# A nanobody against the RNA-binding protein KhpA

The target, KhpA from an unclassified Candidatus Dependentiae bacterium: MIKDLVEYTIKKIVEEPEKVSVIETQEGKRIVLEVRVASVDVGKVIGKEGRTIKALRNMVSALSEKDSEFLLDVVEAK

The starting nanobody: EVQLVESGGGLVQAGGSLRLSCVASGITISRKTMAWYRQPPGNERDWVATIGSDGTSYADSVKGRFTVSRDNAKNTLYLQMNSLEPEDTATYYCWDIRYDIWGQGTLVTVSS

Co-folded model of the target and the binder:
């Protein structure tokens, strides 16, 4: 599943991988992948110029069905 | 059409305060993750702060001095900047992570 690939990838780049989770939610015709990470890791996941999260978005887009639209979000895990 | 417009930048003396605003149109920002970035002269845009549905996060360089908030009724994101230092001089941008949309930026200059 694309959700699992995103979770695996994020766990490889953060300082606290044990706090990483990805929640998949349907919002209309769009699928939202909510990436949850520790506070210290938020900036690392989005990156300078947003480059890291944009690269992740591009990977998800390349793997998705043509009709599917994925949105990525990043939040601090509680 | 989604648009983000930053304002509130200007010249301020070291130790001073400024409050930046980011007005969103075409999207609702409530409960969404929004971010502030800054671009120092000659550098890339670096992350400053993020506000999500459940809380806020800050870069180490601004913790304790900057506070991000939002006013859902005005669809506006804020950055309160206190104890400003010359190193805070940059163009400040708000950013919508989901739609990958940046504002035009607002310049903050902190003089010594």
């Amino acid at each position: 599943m694309i959700k699992d690939l995103v979770e695996y990838t994020i766990k490889k780049i953060v300082e606290e991988p044990e706090k990483v989770s990805v929640i998949e939610t349907q919002e209309g015709k769009r699928i939202v992948l909510e990436v949850r990470v520790a506070s210290v890791d938020v900036g690392k996941v989005i990156g300078k110029e947003g480059r890291t999260i944009k690269a992740l978005r591009n990977m998800v887009s390349a793997l998705s069905e043509k009709d599917s639209e994925f949105l990525l979000d990043v939040v601090e895990a509680k | 059409e989604v648009q983000l417009v930053e304002s509130g930048g200007g010249l301020v003396q070291a130790g001073g305060s400024l409050r930046l605003s980011c007005v969103a149109s075409g999207i609702t920002i409530s409960r969404k993750t929004m971010a502030w970035y800054r671009q120092p002269p000659g550098n890339e845009r670096d992350w400053v702060a993020t506000i999500g549905s459940d809380g806020t996060s800050y870069a180490d360089s601004v913790k304790g001095r900057f506070t991000v908030s939002r006013d859902n009724a005005k669809n506006t994101l804020y950055l309160q900047m206190n104890s400003l230092e010359p190193e805070d001089t940059a163009t400040y941008y708000c950013w919508d992570i989901r739609y990958d949309i940046w504002g035009q930026g607002t310049l903050v200059t902190v003089s010594s």

The site spans the target's helices (Val42, Ile46, Ile53, Lys54, Arg57), the Gly47–Gly50 loop between them, and neighbouring strands (Glu27, Val32, Leu71 to Glu76). The nanobody's framework meets the loop, while its CDRs reach the helices and strands. Numbering is sequential along each chain, not by an antibody scheme. Every structure and outcome here is computed, and nothing is measured.

## The CDRs along the strands and helices

What do T33F, T50Y and D100Q do together? On the target, Thr33 hydrogen-bonds to Asp73 and Val74's backbone, Thr50 touches Val42, and Asp100 pairs with Lys54 and Arg57. The design ranks far worse, with no reliable pose. Crowding and lost charge pairing are both plausible causes.

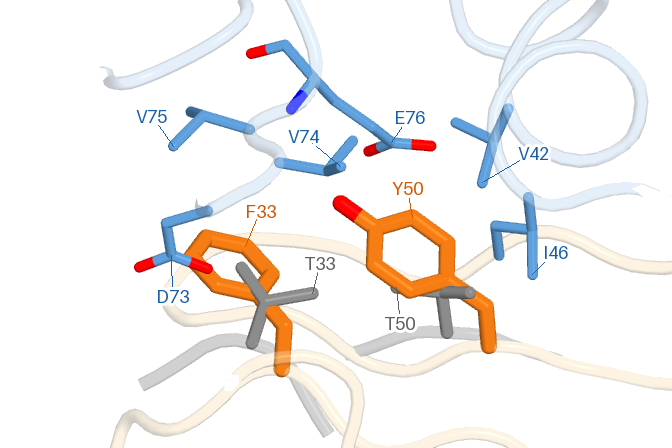
T33F and T50Y near the target's Val42, Asp73 and Val74, with old side chains gray, new ones orange and target residues blue. Throughout, dashed lines are the polar contacts of just the one model drawn; the text counts only contacts that most of the models share.

How about W95Q and Y99W? Trp95 lies against the target's Ile46, Gly50 and Ile53, while Tyr99 contacts its Arg30 and Leu71. The ranking hardly moves. Trp99 keeps both neighbours, but Gln95 holds no lasting contact, a loss that is surprisingly tolerated.

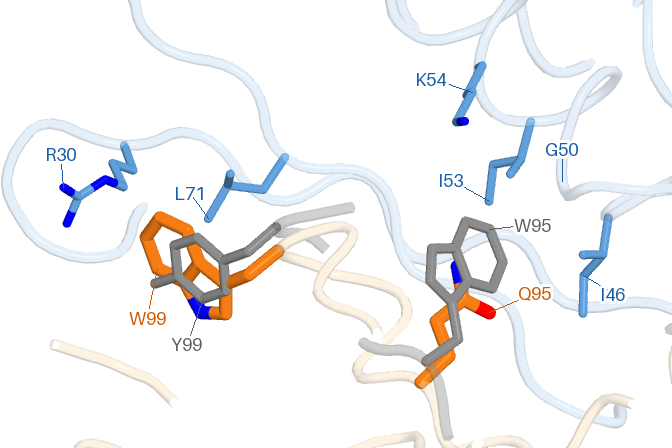
W95Q and Y99W near the target's Arg30, Ile46, Ile53 and Leu71.

What follows from S57N, I97E and R98K? On the target, Ser57 meets Val42 and Glu76, Ile97's backbone bonds to Arg57, and Arg98 bridges Glu27 and Asp73. The result is a predicted loss. No dependable pose emerges to explain it.

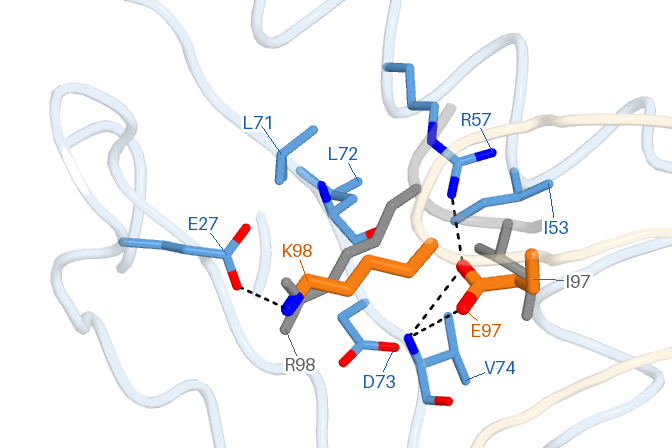
I97E and R98K near the target's Glu27, Arg57 and Asp73.

And T33R alone, replacing the threonine bonded to the target's Asp73 and Val74? The modelled interaction gets weaker. Arg33 forms salt bridges with the target's Glu34 and Asp73, but the bond to Val74 and some packing elsewhere disappear. The new charge pairs apparently cannot repay those losses.

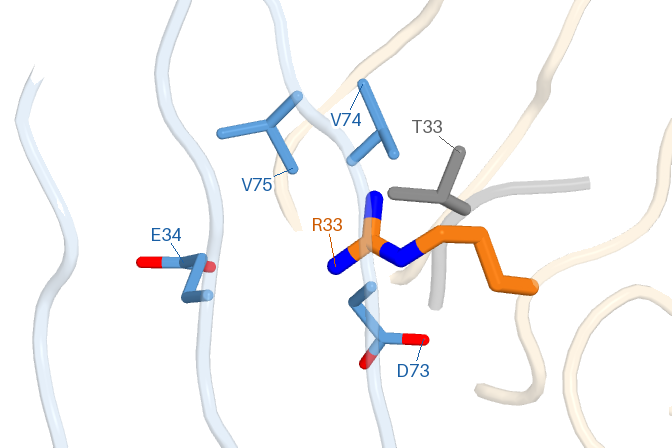
T33R near the target's Glu34, Asp73 and Val74.

What if T33D changes that same threonine, while I97V shortens the residue whose backbone holds the target's Arg57? This step ranks worse, and its placement is uncertain. An aspartate beside the target's Asp73 may be repelled, though the edits are not separated.

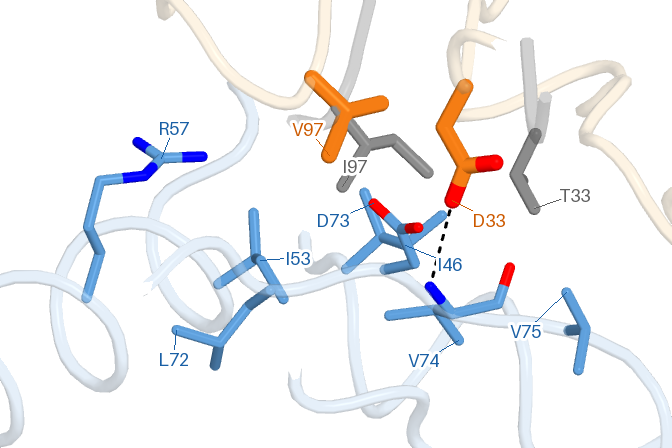
T33D and I97V near the target's Arg57 and Asp73.

Where do T33S, T56V and I97T lead? Thr33 and Ile97 hold the bonds just described, and Thr56 only grazes the target's Glu76. By the model, this design is less likely to bind. Val56 and Thr97 preserve the old contacts, but Ser33 merely touches the target's Asp73, so its missing hydrogen bonds may matter.

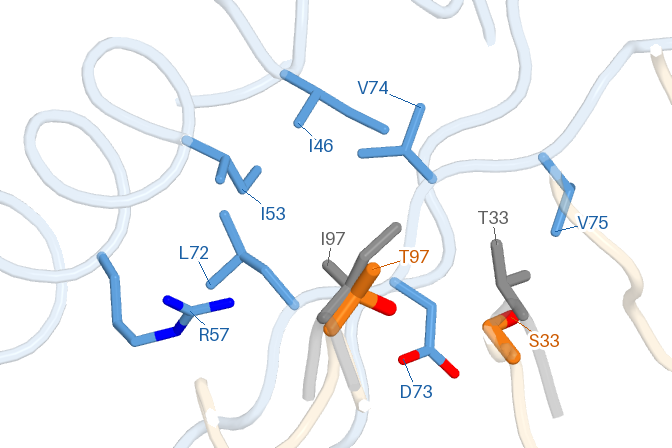
T33S and I97T near the target's Arg57, Asp73 and Val74.

What about S57N, I97K and Y99L, at residues contacting the target's Glu76, Arg57 and Arg30 respectively? The predicted loss is large, and no pose is trustworthy. Lysine near the target's Arg57 could be unfavourable, as could removing the tyrosine's hydroxyl.

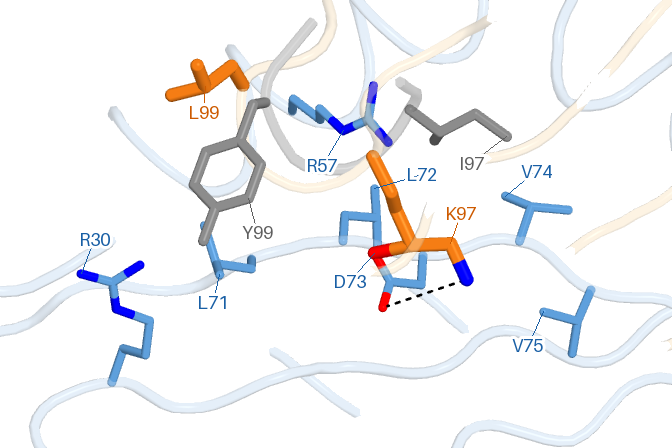
I97K and Y99L near the target's Arg30, Arg57 and Leu71.

How do I97D and R98K fare, where Ile97 bonds to the target's Arg57 and Arg98 to its Glu27 and Asp73? They rank far worse. Without a credible pose, the cause stays open. The starting design is still the running best.

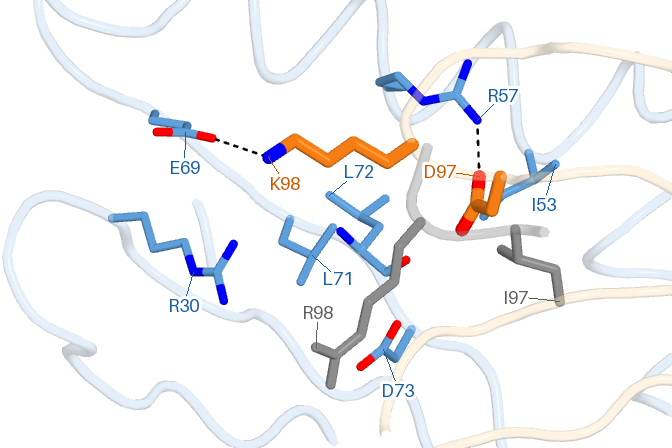
I97D and R98K near the target's Arg57 and Asp73.

## Around the target's Val42 and Arg57

What happens when T50V swaps a hydroxyl for a methyl beside the target's Val42? The design ranks better and becomes the running best. Val50 keeps that contact, and Arg98 reaches the target's Leu71, although several contacts elsewhere lapse. A small nonpolar side chain probably suits this greasy patch.

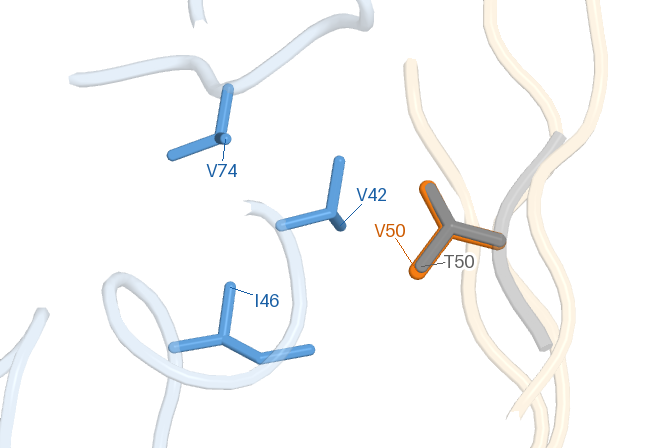
T50V near the target's Val42, Ile46 and Val74.

With Val50 in place, what do T56N and I97W bring? Thr56 skims the target's Glu76, and Ile97 contacts its Ile53 and Arg57. The modelled interaction weakens. Trp97 adds packing against the target's Ile46 and Val74, but Arg98 loses its Glu27 and Val32 partners, suggesting that the ring displaces its neighbour.

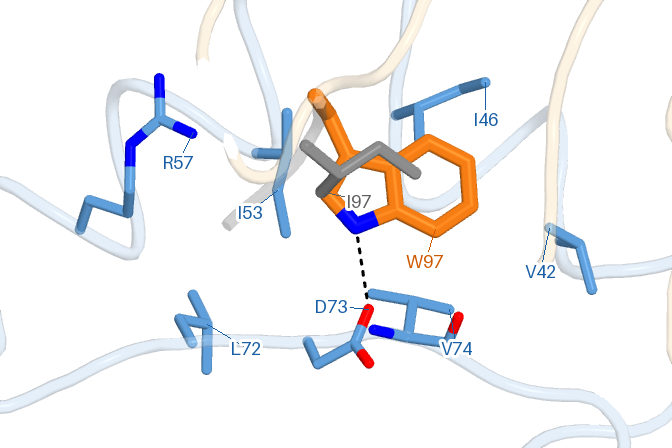
I97W near the target's Ile46, Ile53, Arg57 and Val74.

What of S57N and R98K as a pair? Ser57 now only brushes the target's Ser39, Val42 and Glu76, while Arg98 bridges its Glu27 and Asp73. This is a predicted gain, and both edits are kept. Asn57 hydrogen-bonds to the target's Ser39, and Lys98 retains the Glu27 bridge. Asparagine's longer reach may help, but neither edit is tested alone.

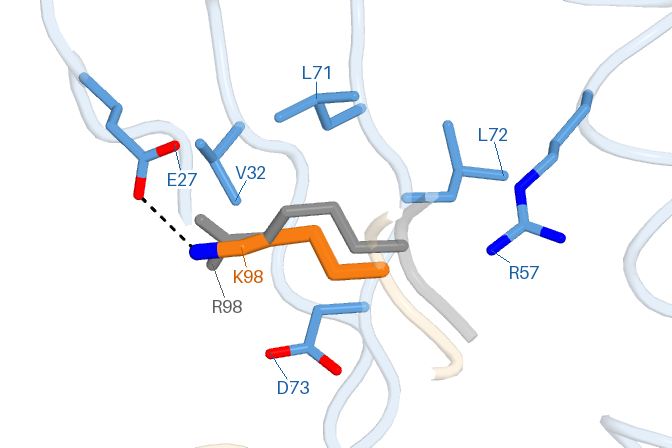
R98K near the target's Glu27, Val32, Leu71 and Asp73.

How does the model take V50H, I97V and Y99N? On the target, Val50 touches Val42, Ile97 bonds to Arg57, and Tyr99 meets Glu27 and Leu71. The design ranks far worse. His50 gains a bond to the target's Glu76, but Asn99 nearly loses contact and Trp47 leaves the target's Ile46. Lost nonpolar packing may outweigh the new bond.

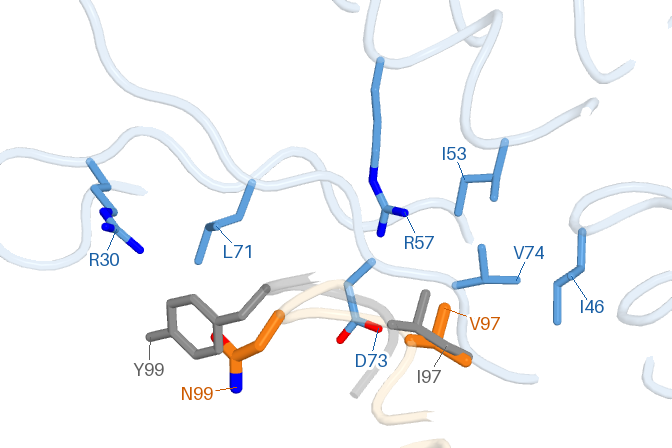
I97V and Y99N near the target's Arg57, Leu71 and Val74.

And T33L, G55S and I97E? Thr33 bonds to the target's Val74 backbone, Gly55 has no steady partner, and Ile97's backbone holds the target's Arg57. The modelled interaction gets stronger, so all three carry forward. The pose shifts: on the target, Leu33 rests against Leu72 and Asp73, Ser55 bonds to Asp73 and Val74, and Glu97 pairs with Arg57. Ser55 seems to take over threonine's strand bonding. I97E also appeared in a losing combination, so context probably matters.

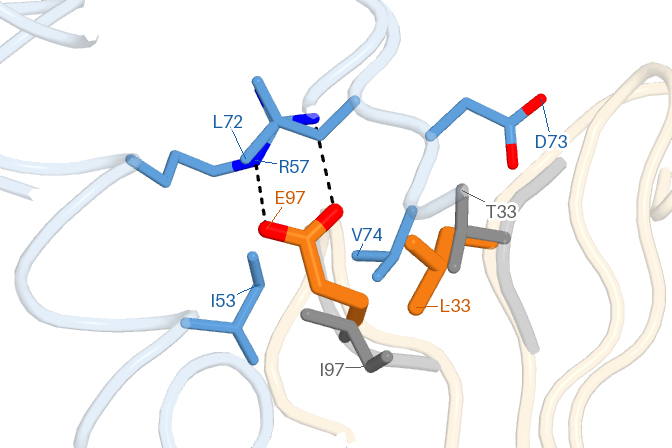
T33L and I97E near the target's Ile53, Arg57, Leu72 and Asp73, with the earlier binder laid onto the variant's pose.

## CDR1, CDR2 and the strand face

What comes of G52N, S55A and D100K? On the target, Gly52 grazes Asp73, Ser55 bonds to Asp73 and Val74, and Asp100 pairs with Lys54. The design is far less likely to bind, by the model, and finds no settled pose. Alanine lacks the bonding hydroxyl, and lysine would face a like charge; either could contribute.

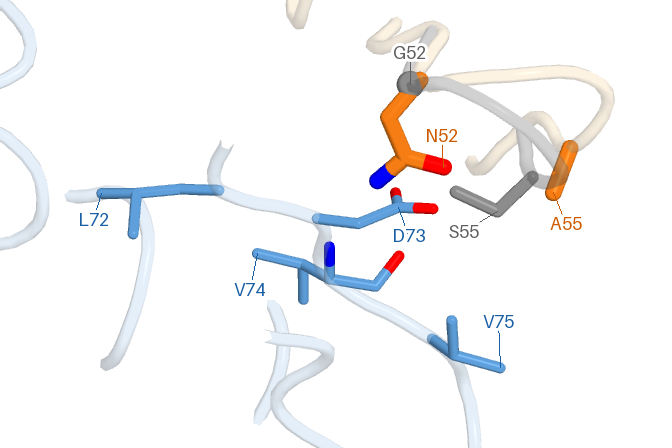
G52N and S55A near the target's Asp73 and Val74, with the variant laid onto the earlier pose.

What do R31G, S53Y and D54R change? Arg31 pairs with the target's Glu27 but sits near its Arg30, while Ser53 and Asp54 bond to its Asp73. The trio ranks better and joins the running best. Tyr53 bonds to the target's Glu27 and covers its Val32 and Leu71, and Arg54 takes over the Glu27 salt bridge. Added packing and better-placed charge probably both help.

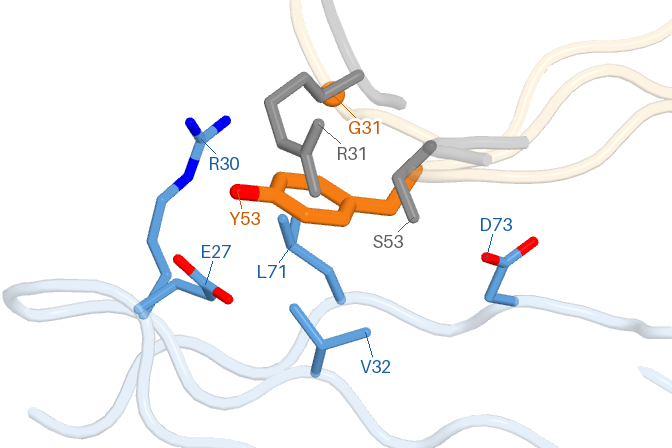
R31G and S53Y near the target's Glu27, Arg30, Val32 and Leu71.

Does S30W matter, where the serine's backbone bonds to the target's Arg30? The prediction is essentially unchanged, so Ser30 stays. Tryptophan keeps the bond and leans on the arginine, apparently adding little.

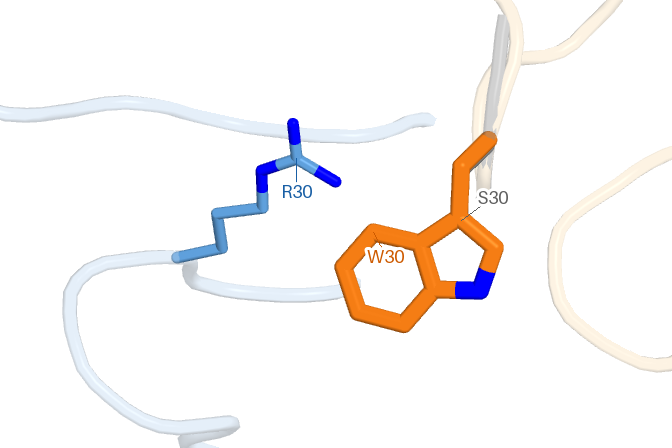
S30W beside the target's Arg30.

How do L33N, Y53W and N57M compare? On the target, Leu33 touches Ile53 and Leu72, Tyr53 bonds to Glu27, and Asn57 bonds to Val74's backbone. They bring a large predicted loss. Asn33 trades packing for a bond to the target's Leu72 backbone, while Trp53 and Met57 spread further but give up those Glu27 and Val74 bonds. Polar and nonpolar groups may now be mismatched.

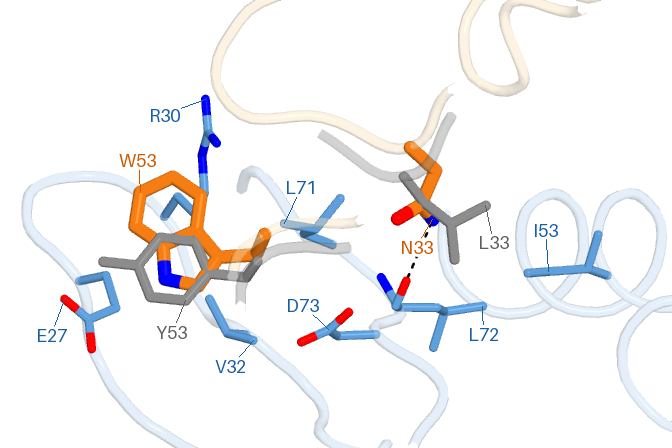
L33N and Y53W near the target's Glu27, Val32, Ile53 and Leu72.

And G52A, Y53R and R54S? Gly52 lies close to the target's Asp73, while Tyr53 and Arg54 both engage its Glu27. The design ranks far worse. Arg53 bridges to the target's Glu27 but abandons its Leu71, Ser54 bonds only to its Asp73, and Ala52 touches that aspartate too. Losing the ring's coverage or crowding the turn could be responsible.

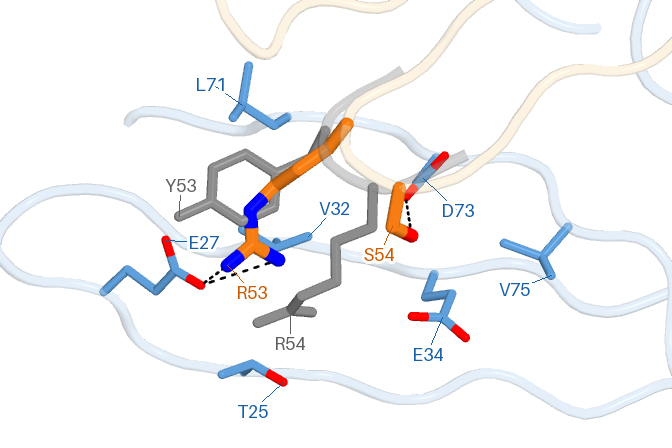
Y53R and R54S near the target's Glu27, Val32, Leu71 and Asp73.

## What this target wants

The overall best carries R31G, T33L, T50V, S53Y, D54R, G55S, S57N, I97E and R98K. It ranks far better than the start, with a confidently predicted interface.

Its sequence: EVQLVESGGGLVQAGGSLRLSCVASGITISGKLMAWYRQPPGNERDWVAVIGYRSTNYADSVKGRFTVSRDNAKNTLYLQMNSLEPEDTATYYCWDEKYDIWGQGTLVTVSS

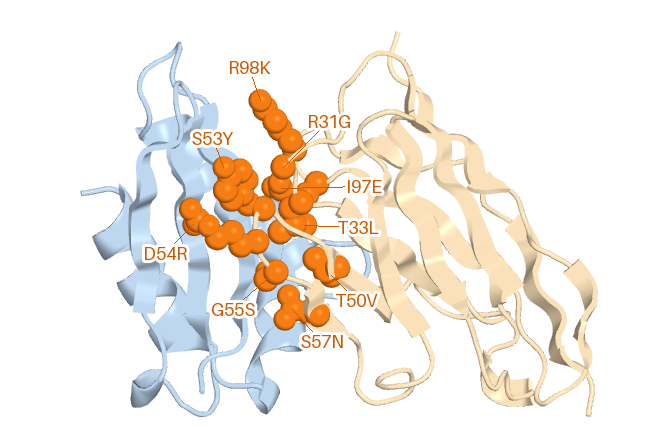
The final complex, with the target pale blue, the binder pale orange and changed side chains as orange spheres.

The predictions favor small nonpolar Val50 by the target's Ile46, and Leu33 against its Ile53 and Leu72. Along the strands, they favor Tyr53's ring over the target's Val32 and Leu71, positive Arg54 by its Glu27, and the hydrogen-bonding Ser55 and Asn57 at its Val74 backbone. Acidic Glu97 and Asp100 face the target's Arg57 and Lys54, while Lys98 ends up paired with its Glu69. Framework residues Tyr37, Arg45 and Trp47 hold the loop and adjoining helix, though no edit tests them.

The predictions disfavor large rings at binder position 50, charge at 33, loss of the acid at 100, and replacement of Gly52 or Tyr53. Most of this evidence comes from combined edits, so it describes residues that work together more firmly than it judges any one alone.